Changes to a minibinder against a Streptomyces allene oxide cyclase barrel-like protein

The target is an allene oxide cyclase barrel-like domain-containing protein from Streptomyces.

Target sequence: MLRIRARQLSAALTTVAMAMTATSVLTFTAQAAAPAPEAESKADSKVKVLNWLAHKHSDTMASSLRKGADWMSYAYLYEFKKGKRGKKIGDATAHCSAVEVTPDAVVAQCQSVLRTDHGSITLSGTVDHRRSCSYGGDAAITGGTGKYSDAEGQAEAVFYGDYAKLRITLDD

Starting binder: MSEESRKALEDLQRKYSAYIDGSGSADDLVAAIRAVKAQEDFDADDVREQFEFALEDDVSDEDKDDLLKALEDIQ

Modelled complex:
Amino acid sequence: MLRIRARQLSAALTTVAMAMTATSVLTFTAQAAAPAPEAESKADSKVKVLNWLAHKHSDTMASSLRKGADWMSYAYLYEFKKGKRGKKIGDATAHCSAVEVTPDAVVAQCQSVLRTDHGSITLSGTVDHRRSCSYGGDAAITGGTGKYSDAEGQAEAVFYGDYAKLRITLDD
Amino acid sequence: MSEESRKALEDLQRKYSAYIDGSGSADDLVAAIRAVKAQEDFDADDVREQFEFALEDDVSDEDKDDLLKALEDIQ
Repeated sequence: MLRIRARQLSAALTTVAMAMTATSVLTFTAQAAAPAPEAESKADSKVKVLNWLAHKHSDTMASSLRKGADWMSYAYLYEFKKGKRGKKIGDATAHCSAVEVTPDAVVAQCQSVLRTDHGSITLSGTVDHRRSCSYGGDAAITGGTGKYSDAEGQAEAVFYGDYAKLRITLDD
Repeated sequence: MSEESRKALEDLQRKYSAYIDGSGSADDLVAAIRAVKAQEDFDADDVREQFEFALEDDVSDEDKDDLLKALEDIQ
């Protein structure tokens, strides 16, 4: 197990890397539920946060990857409430390509579709894939359908075990 | 990292997944965290940080106390 979060400002420290200040962001992330600063946060009235959970059902990832290999995955999508899997709301697909391969990690570029009964969200991002520890990445929202047809913003994903915690921040 | 350390981390991932889906207990998850601590080659700060981030928003107050205490015991 490597110091993914401290050494890899991309995948393992996805939420920390978005803030780009490891020490300060980790402290603020631990206190994320604390009251927001009083100053000028009313611009956030247009921001909506979705907390979803993807449970991987299957993938085509080979046990040994080479640069340029690709794989696809399929997952069931759930609400994520109180640290637990909630109601099933849809499914998700991903297609990833290995851009760099090291003994410790695979740097992959991924595109995903999160599909619900109300519409879909498309994502594009880079992750450091690791088998034995958490990994993740930030993704741009590249589009949507239905309820999400005007979707803009970003998603943060943390993969651990059979689940990915997805925090989707919709901007206007 | 040794094979024993890797197996302990994989077991921790399984216990986390079971906790998240409601089929596993917080007590089993605490035990898995402490089993990781027993391994010589673990980076305790890295494990704690990954795990705390995964649980930061939505864990019951009772479970959170037990889990955080187990994570703080990791050296």

Nothing here was measured: all structures and effects on binding are a model's predictions.

The first mutant, M1D with D46A, is predicted to bind worse than the starting design, which remains the parent. Neither the binder's N-terminal Met1 nor Asp46 in helix 3 has a steady target contact, yet the mutant has no reliable placement. The contacts do not explain this.

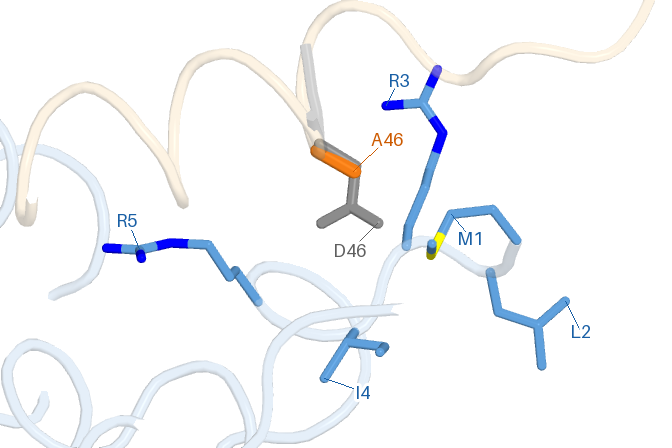
D46A on the parent's pose near target Met1 to Arg5, with the old side chain gray, the new one orange and target residues blue. Dashes in these pictures mark polar contacts in a single prediction; the description keeps to bonds found in a majority of the models.

Y16F with E49T underperforms in silico. In the parent, Tyr16 in helix 1 rests against target Tyr160, while Glu49 in helix 3 only grazes target Leu13. The model cannot place the mutant with confidence, and the loss cannot be assigned to either change.

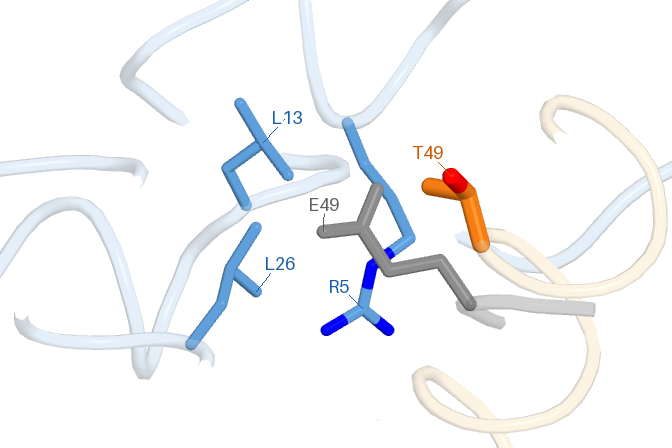
E49T on the parent's pose, with target Arg5, Leu13 and Leu26.

S17N, F53W and S60V together are predicted to bind better and give a new parent with a shifted pose. Asn17 in helix 1 keeps serine's contact with target Tyr163 and hydrogen bond to the Asp162 backbone, and also bonds to the Asp162 side chain and touches Gly161. In helix 3, Trp53 lies against target Arg5, whereas phenylalanine lay on Val158. Loop residue Val60 packs against target Lys82 and Lys84, where serine only brushed Lys82. Asparagine's longer polar reach and valine's nonpolar surface may both help.

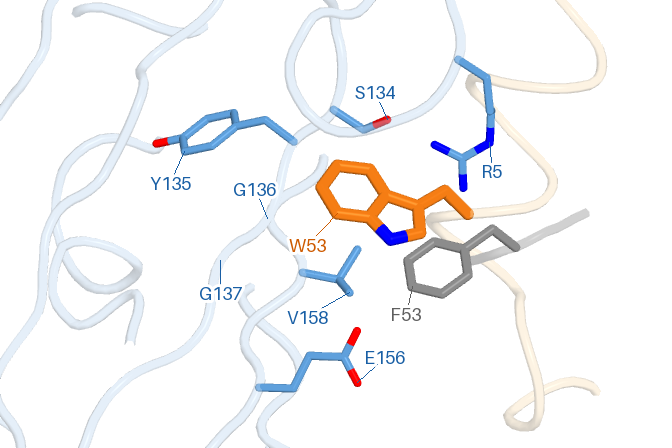
F53W, with target residues including Arg5, Glu156 and Val158.

N17R with Q50K is far inferior by the score and yields no dependable pose. The parent's Asn17 bonds to target Asp162, and Gln50 in helix 3 sits against target Cys133 and Ser134. Long, positive side chains may fit poorly where these neutral amides lie close to the target.

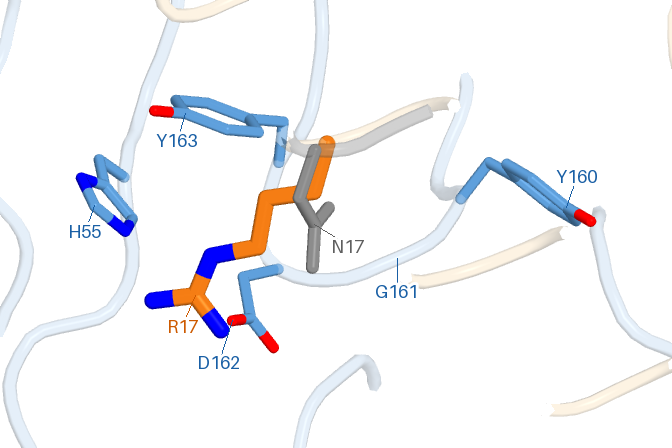
N17R on the parent's pose, with target His55 and Tyr160 to Tyr163.

The pair D21Q and D58E is expected to hurt badly, leaving the placement uncertain. Binder Asp21 in helix 1 barely reaches target Arg85 and Tyr163. Loop residue Asp58 does more, touching target Phe80, pairing backbones with Gly83 and forming a salt bridge with Lys165. Glutamate keeps the charge, so its extra length could be the problem, as could the charge lost at position 21.

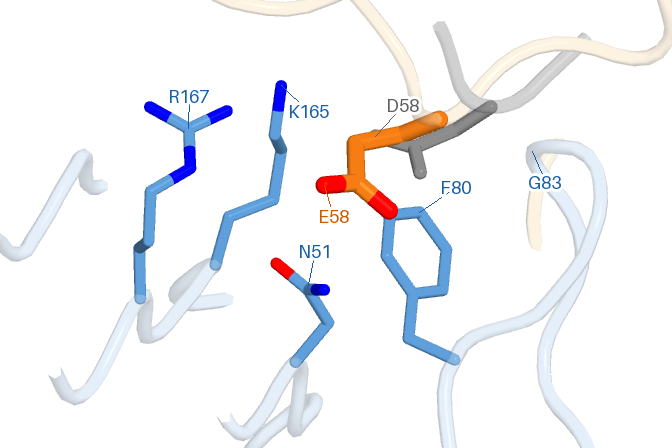
D58E, with target Asn51, Phe80, Gly83, Lys165 and Arg167.

F51Y with W53F outperforms the parent in silico, and both helix 3 changes are kept. Tyr51 stays on target Tyr160, as phenylalanine did. In a shifted pose, the restored Phe53 leaves target Arg5 to lie across Glu156, Val158, Lys165 and Arg167, its backbone bonding to Lys165. The smaller ring plausibly fits better among these strand side chains, whose carbon stems offer a nonpolar bed. In helix 1, Asn17 trades target Asp162 for a bond to the Tyr160 backbone, and Gln13 gains one to the Gly161 backbone.

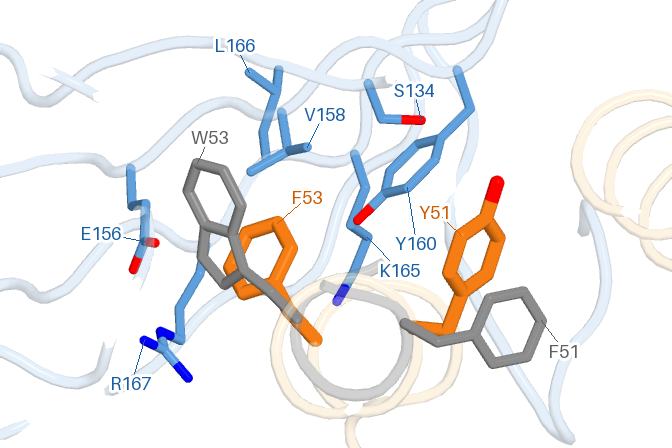
W53F and F51Y, with the old binder on the new pose and target residues including Val158, Tyr160, Lys165 and Arg167.

D57Q with D58S is predicted to bind much worse, and no convincing pose emerges. Both binder loop aspartates now make only glancing contacts, Asp57 with target Asn51 and Gly83, and Asp58 with Asn51 and Phe80. Removing their negative charges may weaken attraction to a surface rich in lysine and arginine.

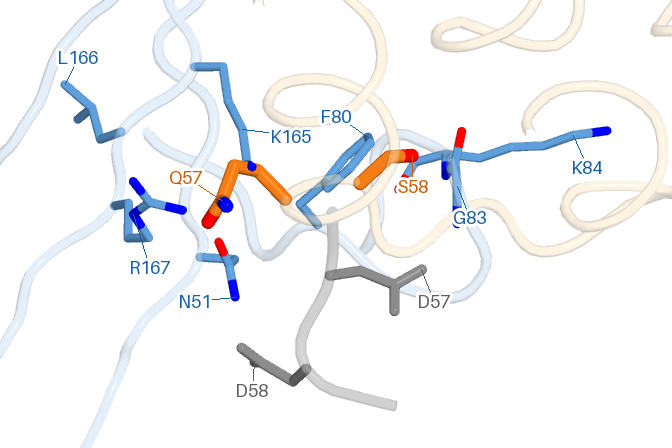
D57Q and D58S on the parent's pose, with target residues including Asn51, Phe80, Lys165 and Arg167.

Q13N with Q50L underperforms by a wide margin in silico. Binder Gln13 packs against target Tyr160 and bonds to the Gly161 backbone, but the shorter Asn13 hardly reaches Gly161. Leu50 touches target Tyr160 yet cannot reproduce glutamine's side-chain bond to the Ser134 backbone. The pose moves, and binder Asn17 and Tyr51 also lose hold of Tyr160. Amides long enough to reach the target's backbone seem to help position the helices.

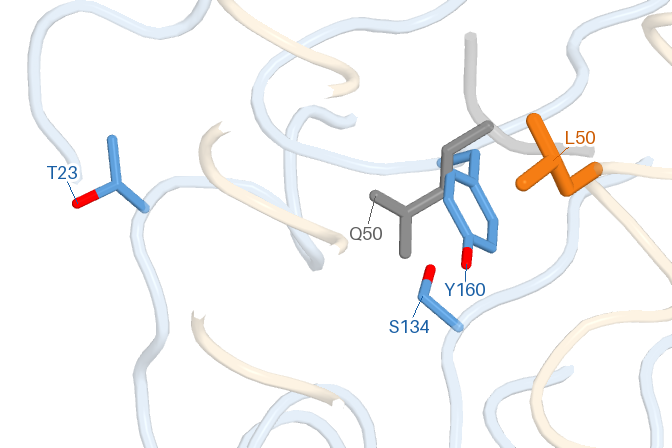
Q50L, with target Thr23, Ser134 and Tyr160.

Combining E49S with K64M gives a mutant that is far inferior by the score and cannot be placed reliably. Neither Glu49 in the binder's helix 3 nor Lys64 in helix 4 touches the target steadily, so the contacts offer no explanation.

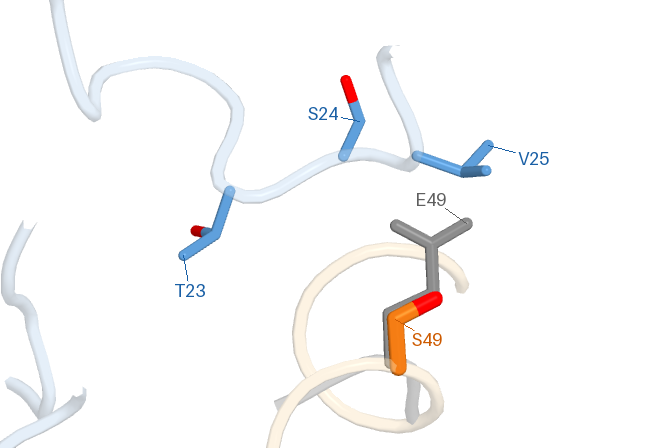
E49S on the parent's pose, with target Thr23, Ser24 and Val25.

I20V with E56K is expected to help, and this mutant becomes the parent. Val20 in helix 1 keeps isoleucine's packing against target Leu53 and Tyr163 and its backbone bond with Arg85, while trading Phe80 contact for packing on Arg85. In helix 3, Lys56 gives up glutamate's salt bridge to target Arg167 and puts like charges close together, though its backbone bonds to Lys165. As the pose shifts, binder Asp57 takes over the Arg167 bridge and Asp46 forms one with target Arg3. The gain may come from this rearrangement more than from lysine itself.

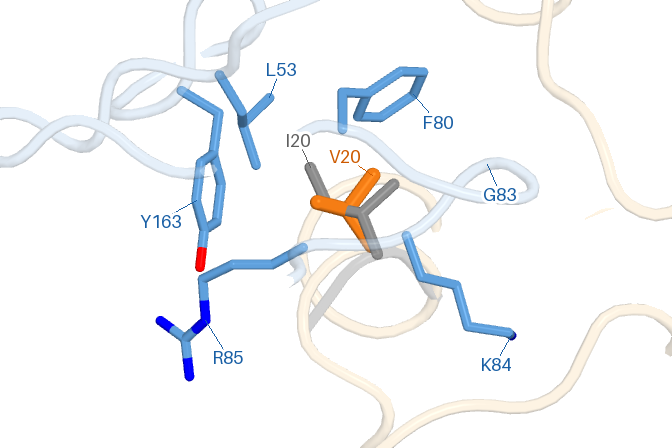
I20V, with target residues including Leu53, Phe80, Arg85 and Tyr163.

On this parent, N17R with Q50K is again predicted to bind far worse, with no settled pose. Binder Asn17 now bonds to the target's Tyr160 backbone, and Gln50 bonds to the Phe159 backbone while packing against Ser134, Val158 and Tyr160. The repeated result suggests that at least one of these sites needs its amide.

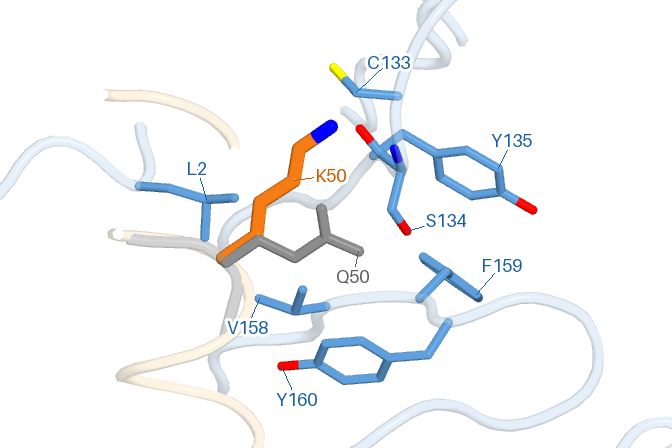
Q50K on the parent's pose, with target residues including Ser134, Val158, Phe159 and Tyr160.

Y16F with V60A is superior by the score, and both changes are carried forward. Phe16 packs against target Tyr160 just as tyrosine did, so that contact needs no hydroxyl. Val60 had come to only skim target Lys82 and Gly83, whereas Ala60 pairs backbones with Lys82, perhaps because the loop can approach more closely. The pose shifts and binder Ala54 gains target Phe80, although the Asp46 salt bridge and backbone bonds from Ala54 and Lys56 disappear. Y16F was also in an earlier mutant that underperformed, so its effect may depend on the accompanying change or the parent.

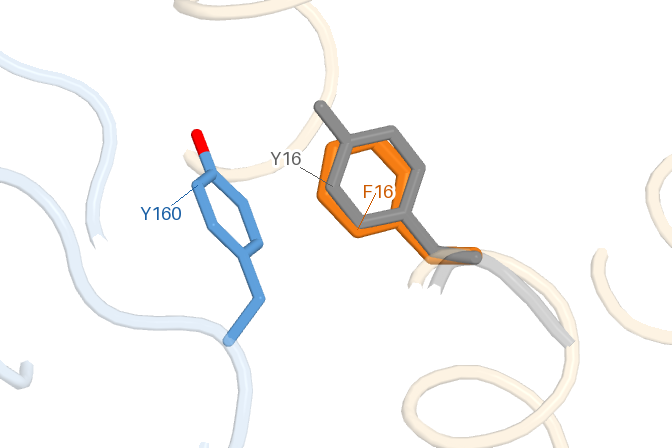
Y16F beside target Tyr160, with the old binder on the new pose.

R6W with E10V is expected to hurt severely, and the model finds no trustworthy pose. The binder's Arg6 and Glu10 in helix 1 have no steady target contacts to account for this. Replacing charged residues with nonpolar ones might disturb the helix or favor competing placements.

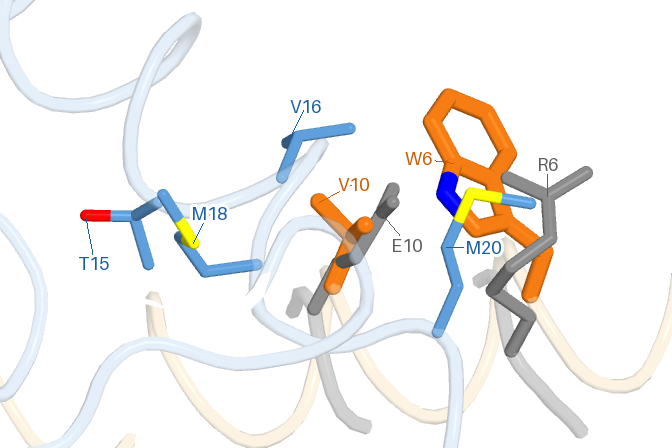
R6W and E10V, with target Thr15, Val16, Met18 and Met20.

The helix 1 mutant L9Q, F16Y and D21N falls far behind the parent in silico and has no reliable placement. Binder Leu9 only grazes target Ser132, Phe16 rests on Tyr160, and Asp21 lightly touches Arg85 and Tyr163. Tyr16 served in earlier parents, so the lost leucine or lost negative charge may matter more, but no change is isolated.

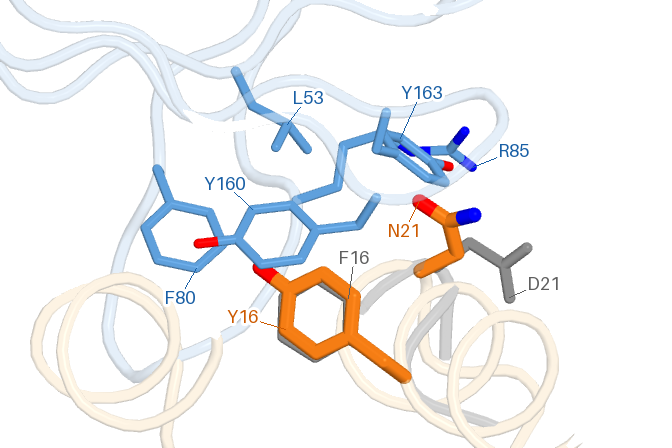
D21N and F16Y on the parent's pose, with target residues including Arg85, Tyr160 and Tyr163.

Y51W with F53Q is predicted to bind much worse, leaving the pose unresolved. The parent's Tyr51 lies against target Tyr160, and Phe53 covers Glu156, Val158, Lys165 and Arg167. Glutamine lacks that flat nonpolar face, and tryptophan may be too bulky beside Tyr160.

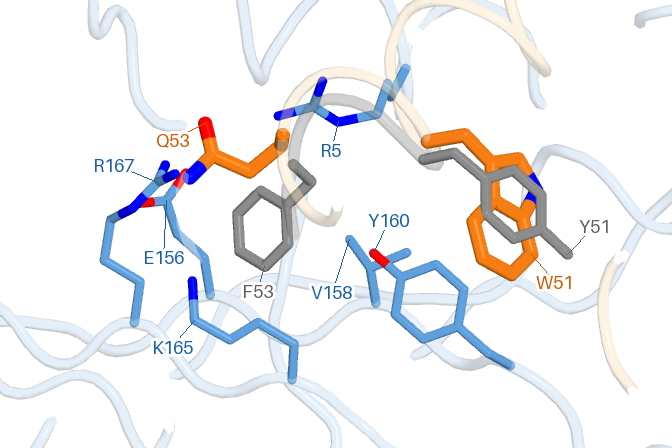
F53Q and Y51W on the parent's pose, with target residues including Val158, Tyr160, Lys165 and Arg167.

L9T, Q13F and Q50W together are markedly inferior by the score, with no credible pose. Binder Leu9 contributes little direct contact, but Gln13 and Gln50 bond to the target backbone at Gly161 and Phe159. Large aromatic rings probably cannot reproduce those bonds on either side of Tyr160.

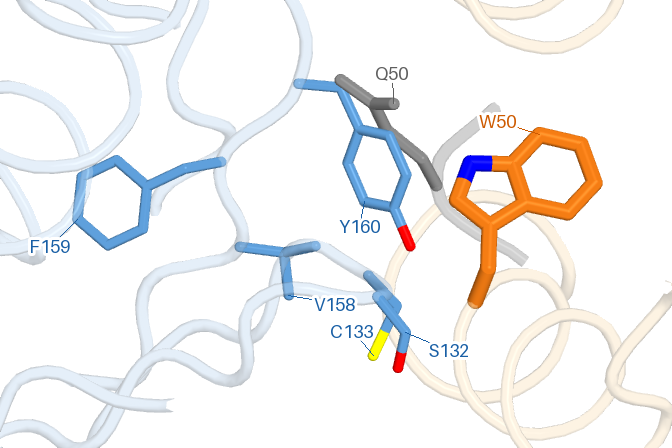
Q50W, with target Ser132, Cys133, Val158, Phe159 and Tyr160.

Q50F with F53K underperforms heavily in silico and again cannot be placed with confidence. Phe50 has no side-chain group to bond with the target's Phe159 backbone, and Lys53 replaces a well-packed ring with a positive charge where Lys165 and Arg167 lie. Either could account for the loss.

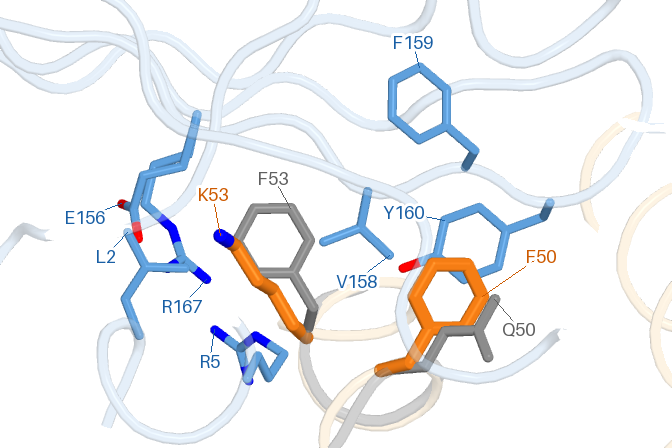
Q50F and F53K on the parent's pose, with target residues including Val158, Phe159, Tyr160 and Arg167.

The best design is the parent made by Y16F and V60A. It differs from the start by Y16F, S17N, I20V, F51Y, E56K and S60A, and is predicted to bind far better, with a confidently modelled interface.

Final binder: MSEESRKALEDLQRKFNAYVDGSGSADDLVAAIRAVKAQEDFDADDVREQYEFALKDDVADEDKDDLLKALEDIQ

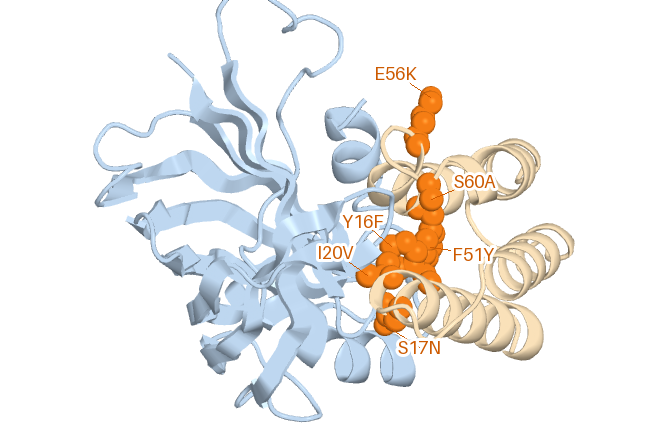
The final complex, with the target pale blue, the binder pale orange and side chains that differ from the start as orange spheres.

The predictions favor a binder that surrounds target Tyr160, using aromatic rings at positions 16 and 51 and a small Ala54. They favor neutral amides at Gln13, Asn17 and Gln50, which bond to the target backbone from Phe159 to Gly161. Position 53 suits phenylalanine, spread over target Glu156, Val158, Lys165 and Arg167. Position 20 suits a branched aliphatic residue among target Leu53, Phe80 and Tyr163, with its backbone bonded to Arg85. The target's Lys81 to Lys84 stretch is held by binder Tyr19, Asp58 and a small Ala60, the last two through backbone pairing.

Because the changes always came in groups, the cautions apply to combinations. The predictions disfavor mutants that replace Gln50, shorten or enlarge Gln13, put arginine at 17, make position 53 polar, or alter the aspartates at 21, 57 and 58. Even changes at binder positions with no steady contact, such as 6, 10, 49 and 64, can cost a great deal of predicted binding.